The target is a bacterial OmpR/PhoB-type domain-containing protein.

Target sequence: MGTLIIDLDKFEVTAEGAKVELTATEFKILQLLASRRGRVLTRDQILDFLWGTEKAVVDRTVDVHIRNLREKLGAAASLIKNIRGVGYKLEE

Starting nanobody, numbered sequentially rather than by an antibody scheme: DVQLVESGGGLVQPGGSLRLSCAYSGSLGSSFFMDWYRQAPGKERELVAGIIVTRRSGADSTNYADSVKGRFTISRDSAKNTVYLQMNSLKPEDTAVYYCNANVFRGGRIYNYWGQGTQVTVSS

A model of the two together, with the target as the first chain:
Amino acid sequence: MGTLIIDLDKFEVTAEGAKVELTATEFKILQLLASRRGRVLTRDQILDFLWGTEKAVVDRTVDVHIRNLREKLGAAASLIKNIRGVGYKLEE
Amino acid sequence: DVQLVESGGGLVQPGGSLRLSCAYSGSLGSSFFMDWYRQAPGKERELVAGIIVTRRSGADSTNYADSVKGRFTISRDSAKNTVYLQMNSLKPEDTAVYYCNANVFRGGRIYNYWGQGTQVTVSS
């Protein structure tokens, strides 16, 4: 991704040349979106991959984690696109 | 450890059909996604089709590159541990090495696996 670098082995993210401290959930969401770059993942799909059989988790929880992730990414937050009524994708 | 093996490539005339298979060994778990990519000589590897398998869904979610929509169909047979790419109405520009790719969620991480590729040649 353009100015975003994800190191899977070290669980490290660099945005605009600076390290970003992410929670485990935030990192998983970013990793998931990056693995399907340019393609939308629905909130249900993100929930299923991250929380699986944890039925108490709802769609809004995904939105909260995405918001927190985007706040930490700064300028690179523009790479996370909200596709209204559908879900999220990572795209330049 | 996951291994992916593609098969079904070959030489075919324009307008013809081929079905590619991606057989996988090892555990993919209950939620994963698999993609078909292709790479023509001198070009970057590009996405062709993808399939998302989730624990909750009774139906798989699929997606296609614009260039293959309506002509290619991705599907799976879980009993055979295989994902297929049915390619119809083939064109010379579909000539490429086709690769299977899997993304598997395990232990809080996403693991990515690639097959070796299978050559598809569409020529008179």

All structures and shifts in binding here come from a computer model's assessment of predicted interfaces, not from measurement.

## Candidate 1: Gly108 to Leu

Changing Gly108 to Leu in the binder's CDR3 loop leaves predicted affinity about the same. Glycine only grazes the target's Lys28, while leucine reaches its Phe11 and Ala24. The added contact brings no clear gain, so the starting design remains the running best.

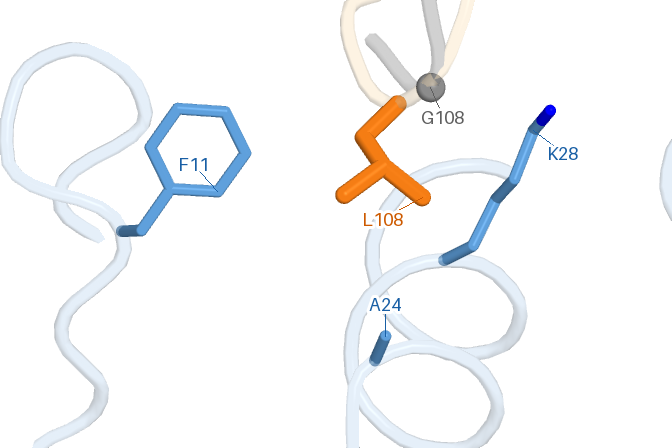
Gly108 to Leu, with the old side chain gray, the new one orange, and target residues Phe11, Ala24 and Lys28 blue. In every panel, a dashed line is a polar contact in that particular model; the text follows the consensus of the predictions, so the two can differ.

## Candidate 2: Ser31 to Ile

In CDR1, Ser31 to Ile is expected to hurt. Serine hydrogen-bonds to the target's Asp48 and rests against its Phe49. Isoleucine has no hydroxyl for that bond, a plausible cause, though the model cannot place this candidate reliably.

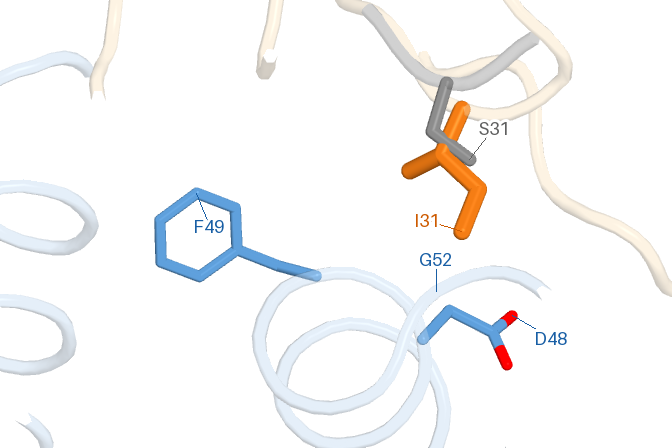
Ser31 to Ile, near target residues Asp48, Phe49 and Gly52.

## Candidate 3: Ser31 to Val

With Ser31 to Val, predicted affinity falls. Valine still touches the target's Phe49 but gives up the hydrogen bond to Asp48, which bonds to the binder's Thr54 instead. Together with isoleucine, this suggests that branched, nonpolar side chains suit position 31 poorly.

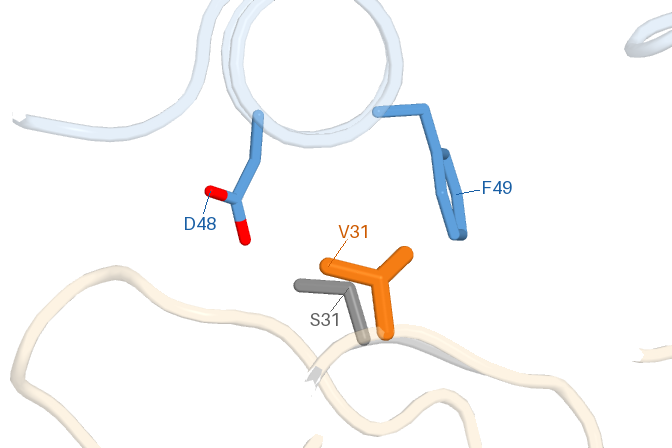
Ser31 to Val, beside target residues Asp48 and Phe49.

## Candidate 4: Phe105 to Gln

Changing Phe105 to Gln in CDR3 lowers predicted affinity. Phenylalanine lies against the target's Leu32 and Phe49. Glutamine keeps Phe49 and hydrogen-bonds to its backbone, but leaves Leu32, and the binder's Arg55 loses its salt bridge to target Asp48. An amide is probably a poor cover for this greasy patch.

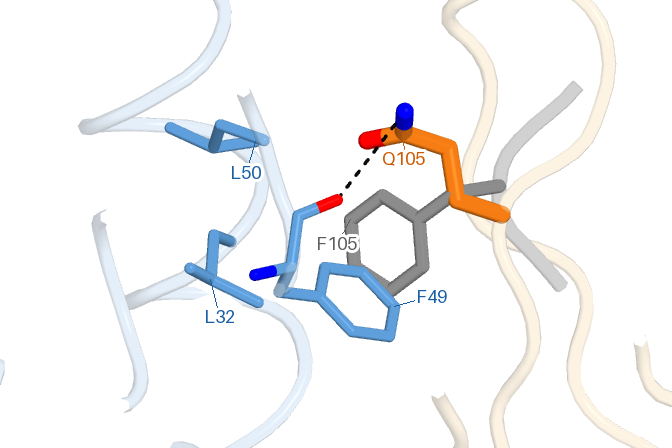
Phe105 to Gln, with target residues Leu32, Phe49 and Leu50.

## Candidate 5: Gly50 to Asn

Gly50 to Asn, in CDR2, is expected to hurt badly. Glycine makes only glancing contact with the target's Arg39, and the asparagine version yields no dependable structure. There may be little room for a side chain here, but the contacts do not settle it.

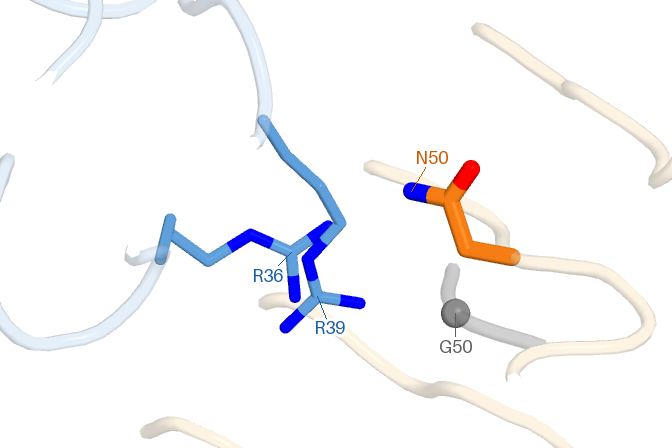
Gly50 to Asn, near target residues Arg36 and Arg39.

## Candidate 6: Phe33 to Val

Changing Phe33 to Val in CDR1 sends predicted affinity sharply down. The ring spans the target's Leu32, Arg36 and Phe49, and with valine the binder's placement becomes uncertain. Valine is also hydrophobic, but is probably too short to fill that space.

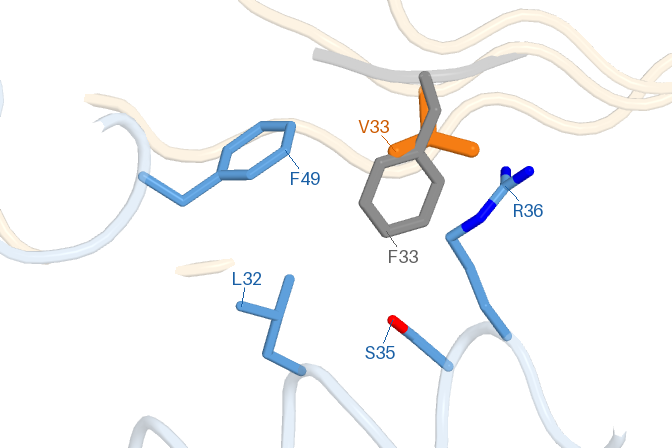
Phe33 to Val, overlaid on the earlier pose, with target residues Leu32, Ser35, Arg36 and Phe49.

## Candidate 7: Phe105 to Met

With Phe105 to Met, predicted affinity rises. Methionine keeps the contacts with target Leu32 and Phe49 and adds Leu50, while the backbone of binder Gly108 gains a hydrogen bond to target Gln31. A flexible, nonpolar chain may follow this surface better than a rigid ring. This becomes the running best.

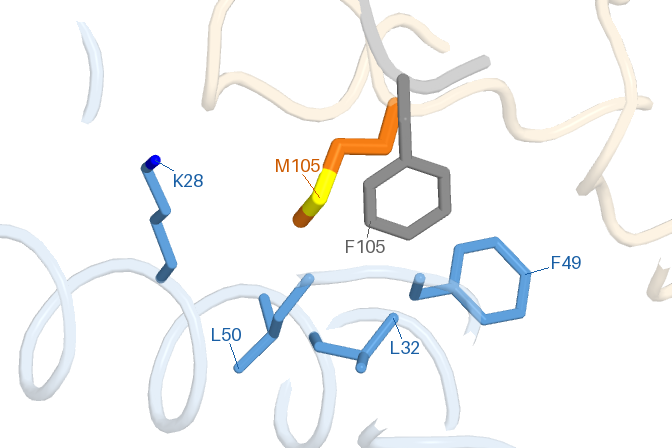
Phe105 to Met, among target residues Lys28, Leu32, Phe49 and Leu50.

## Candidate 8: Phe33 to Trp

Phe33 to Trp is expected to help. Tryptophan holds on to the target's Leu32, Arg36 and Phe49 and trades Leu41 for Ser35, although the binder's Asp35 loses its salt bridge to Arg36. Given the valine result, a broad aromatic face seems to suit this site. Trp33 joins Met105 in the running best.

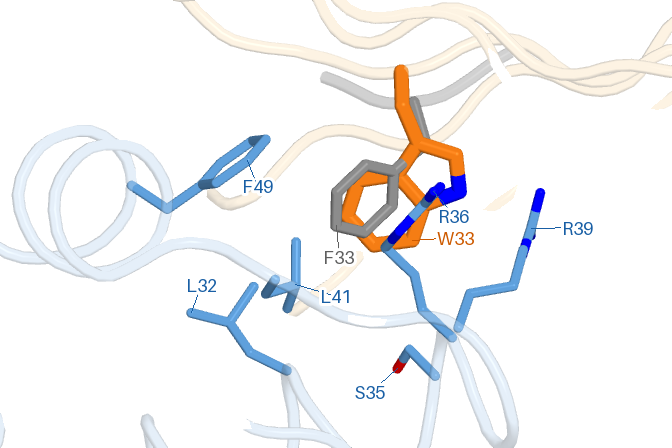
Phe33 to Trp, among target residues including Leu32, Ser35, Arg36 and Phe49.

## Candidate 9: Ile110 to Glu

In CDR3, Ile110 to Glu makes predicted affinity fall steeply. Isoleucine nestles against the target's Gln31 and Leu32, and its backbone hydrogen-bonds to Gln31. No trustworthy arrangement emerges for glutamate, perhaps because burying a charge against leucine is costly.

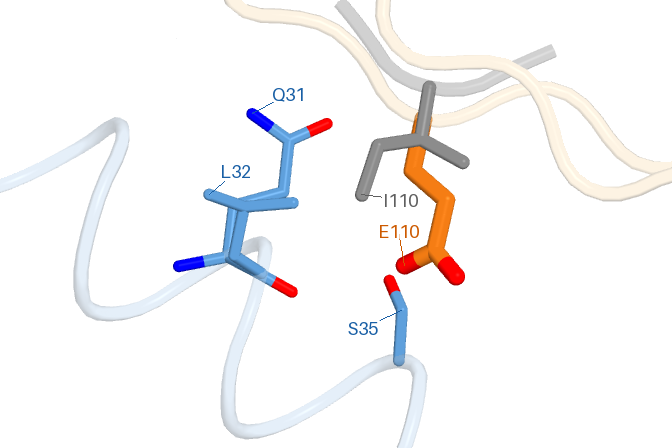
Ile110 to Glu, overlaid on the earlier pose, with target residues Gln31, Leu32 and Ser35.

## Candidate 10: Asp35 to Asn

Changing Asp35 to Asn in CDR1 is expected to hurt a great deal. In the running best, aspartate forms a salt bridge with the target's Arg39; with asparagine, the model finds no convincing fit. The two side chains are nearly the same size, which points to the missing negative charge.

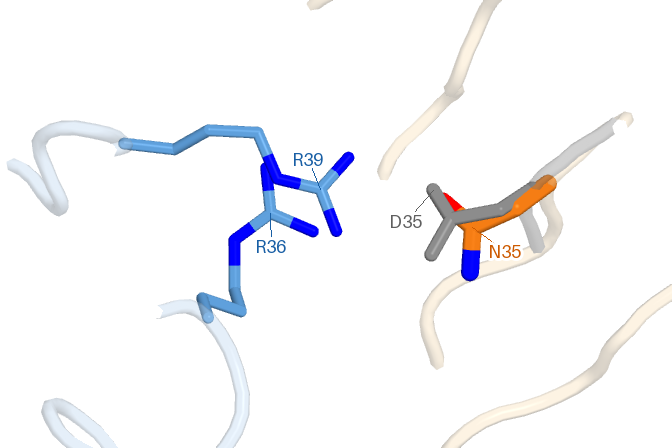
Asp35 to Asn, overlaid on the earlier pose, with target residues Arg36 and Arg39.

## Candidate 11: Arg109 to Val

Arg109 to Val, in CDR3, leaves predicted affinity essentially level. Both side chains lean on the target's Phe11, so the charge appears dispensable in this design. The running best keeps arginine.

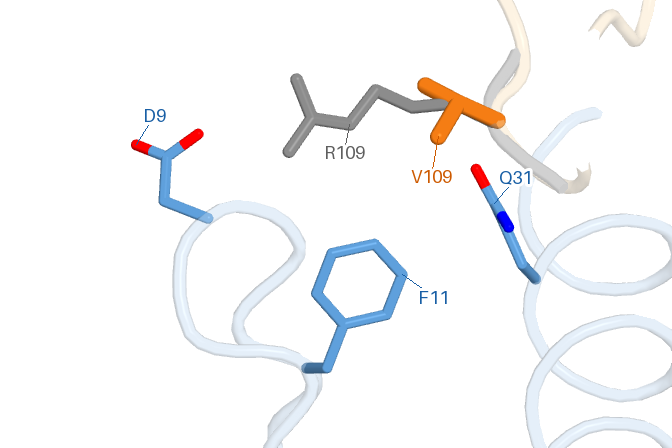
Arg109 to Val, near target residues Asp9, Phe11 and Gln31.

## Candidate 12: Phe32 to Leu

With Phe32 to Leu in CDR1, predicted affinity falls sharply. Either residue only brushes the target's Phe49, so direct contact does not explain it. The binder's Thr54 and Arg55 lose touch with target Gln45 and Thr53, respectively, hinting that the ring supports the shape of the binding loops.

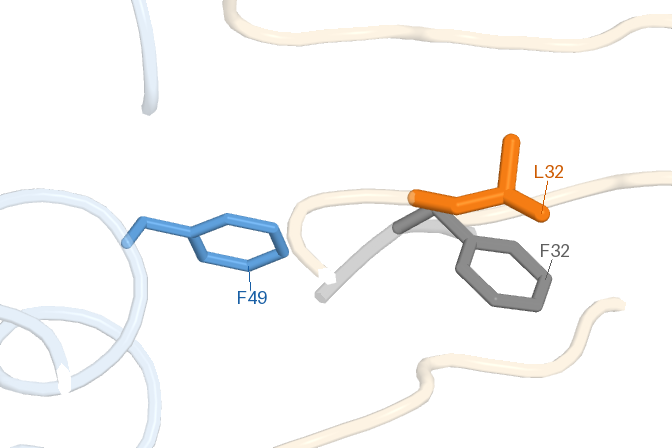
Phe32 to Leu, beside target residue Phe49.

## Candidate 13: Met105 to Tyr

Met105 to Tyr is expected to hurt. Methionine touches the target's Leu32 and Phe49, whereas tyrosine sits on Phe49 and Leu50. The backbone hydrogen bonds from binder Gly108 and Ile110 to target Gln31 also disappear. Like glutamine, tyrosine brings a polar group and abandons Leu32, and its bulk may displace CDR3.

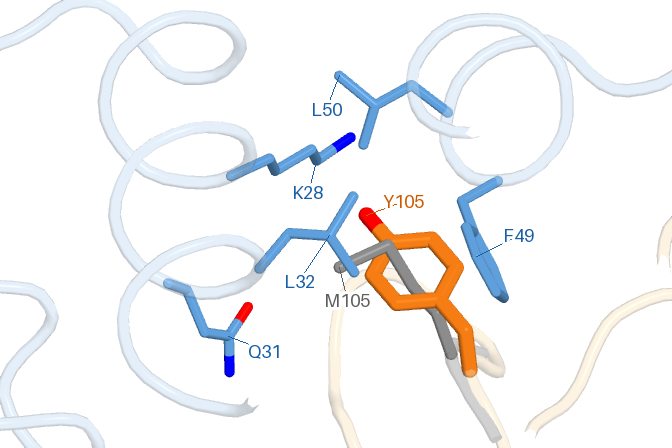
Met105 to Tyr, among target residues including Gln31, Leu32, Phe49 and Leu50.

## Candidate 14: Gly108 to Arg

Changing Gly108 to Arg lowers predicted affinity. Arginine preserves the backbone bond to the target's Gln31 and reaches its Phe11, but the binder's Ser31 loses its hold on target Asp48 and Phe49. That loss, or a positive charge near the target's Lys28, may outweigh the new contact.

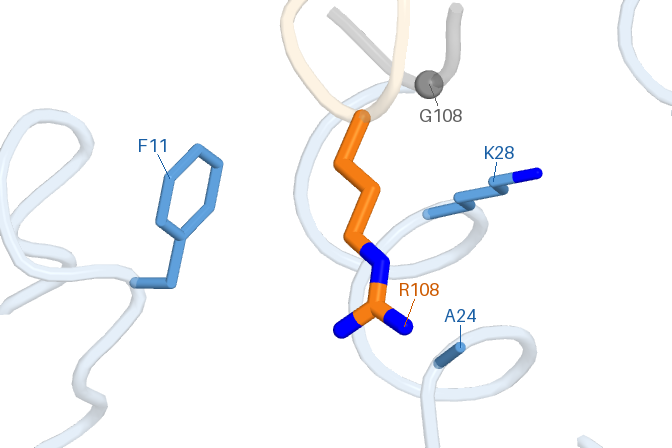
Gly108 to Arg, near target residues Phe11, Ala24 and Lys28.

## Candidate 15: Ser31 to Asn and Gly108 to Leu

When Ser31 to Asn and Gly108 to Leu come together, predicted affinity rises. Asparagine replaces serine's bond to target Asp48 with one to the backbone of Phe49, and touches Gly52. Leucine retains glycine's backbone bond to target Gln31 while covering Phe11, Ala24, Phe27 and Lys28. The binder's Asp35 also switches its salt bridge from target Arg39 to Arg36.

Leu108 alone was neutral in the starting design and Asn31 is untested alone, so neither can claim the credit. Both enter the running best.

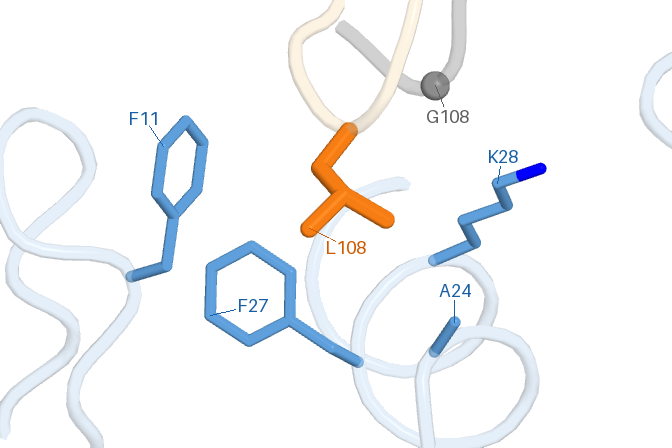
Gly108 to Leu, with target residues Phe11, Ala24, Phe27 and Lys28.

## Candidate 16: Phe32 to Leu and Ile52 to Tyr

Pairing Phe32 to Leu with Ile52 to Tyr is expected to hurt severely. In CDR2, isoleucine lies against the target's Gln45, Asp48 and Phe49. Tyrosine drops Gln45 but adds hydrogen bonds to Asp48 and the Phe49 backbone. Binder position 32 loses its faint contact with Phe49, and Trp33 parts from target Leu32. Phe32 to Leu was already very costly alone, so tyrosine's own effect is unclear.

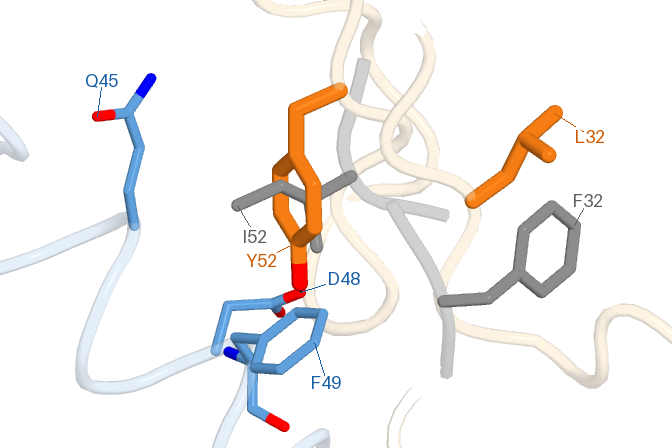
Ile52 to Tyr and Phe32 to Leu, with target residues Gln45, Asp48 and Phe49.

## What the predictions favor

The best design overall is candidate 15, carrying Ser31 to Asn, Phe33 to Trp, Phe105 to Met and Gly108 to Leu. Its predicted affinity is far above that of the start, and its interface is modelled with moderate confidence.

Final sequence: DVQLVESGGGLVQPGGSLRLSCAYSGSLGSNFWMDWYRQAPGKERELVAGIIVTRRSGADSTNYADSVKGRFTISRDSAKNTVYLQMNSLKPEDTAVYYCNANVMRGLRIYNYWGQGTQVTVSS

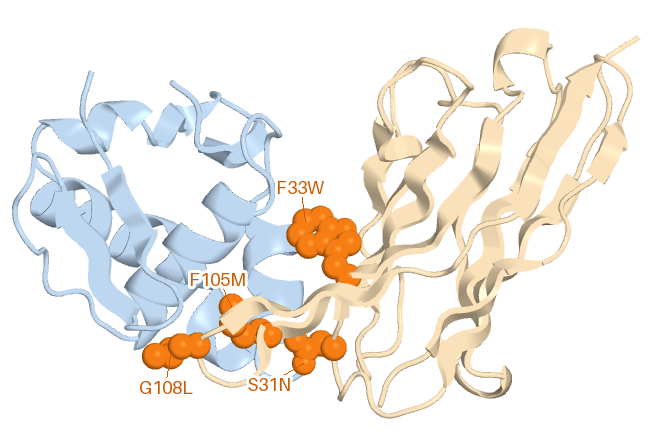
The final complex, with the target pale blue, the binder pale orange, and side chains that differ from the start as orange spheres.

The predictions favor a binder that covers the hydrophobic patch around the target's Leu32 and Phe49. That means a large aromatic at binder position 33, a flexible nonpolar chain at 105 and isoleucine at 110, with Ile52 alongside.

Around this core, they favor a negative charge at binder position 35, facing target Arg36 and Arg39, and a small hydrogen-bonding residue at 31. CDR3 does best with its backbone bonded to target Gln31. Leucine at binder position 108 is favored in company with Asn31, while 109 accepts arginine or valine.

The binder changes to avoid are branched nonpolar residues at 31, a small side chain at 33, loss of charge at 35, polar groups at 105, arginine at 108 and glutamate at 110. The binder's Phe32 and Gly50 are also best kept: they hardly meet the target, yet the replacements tried are predicted to cost dearly.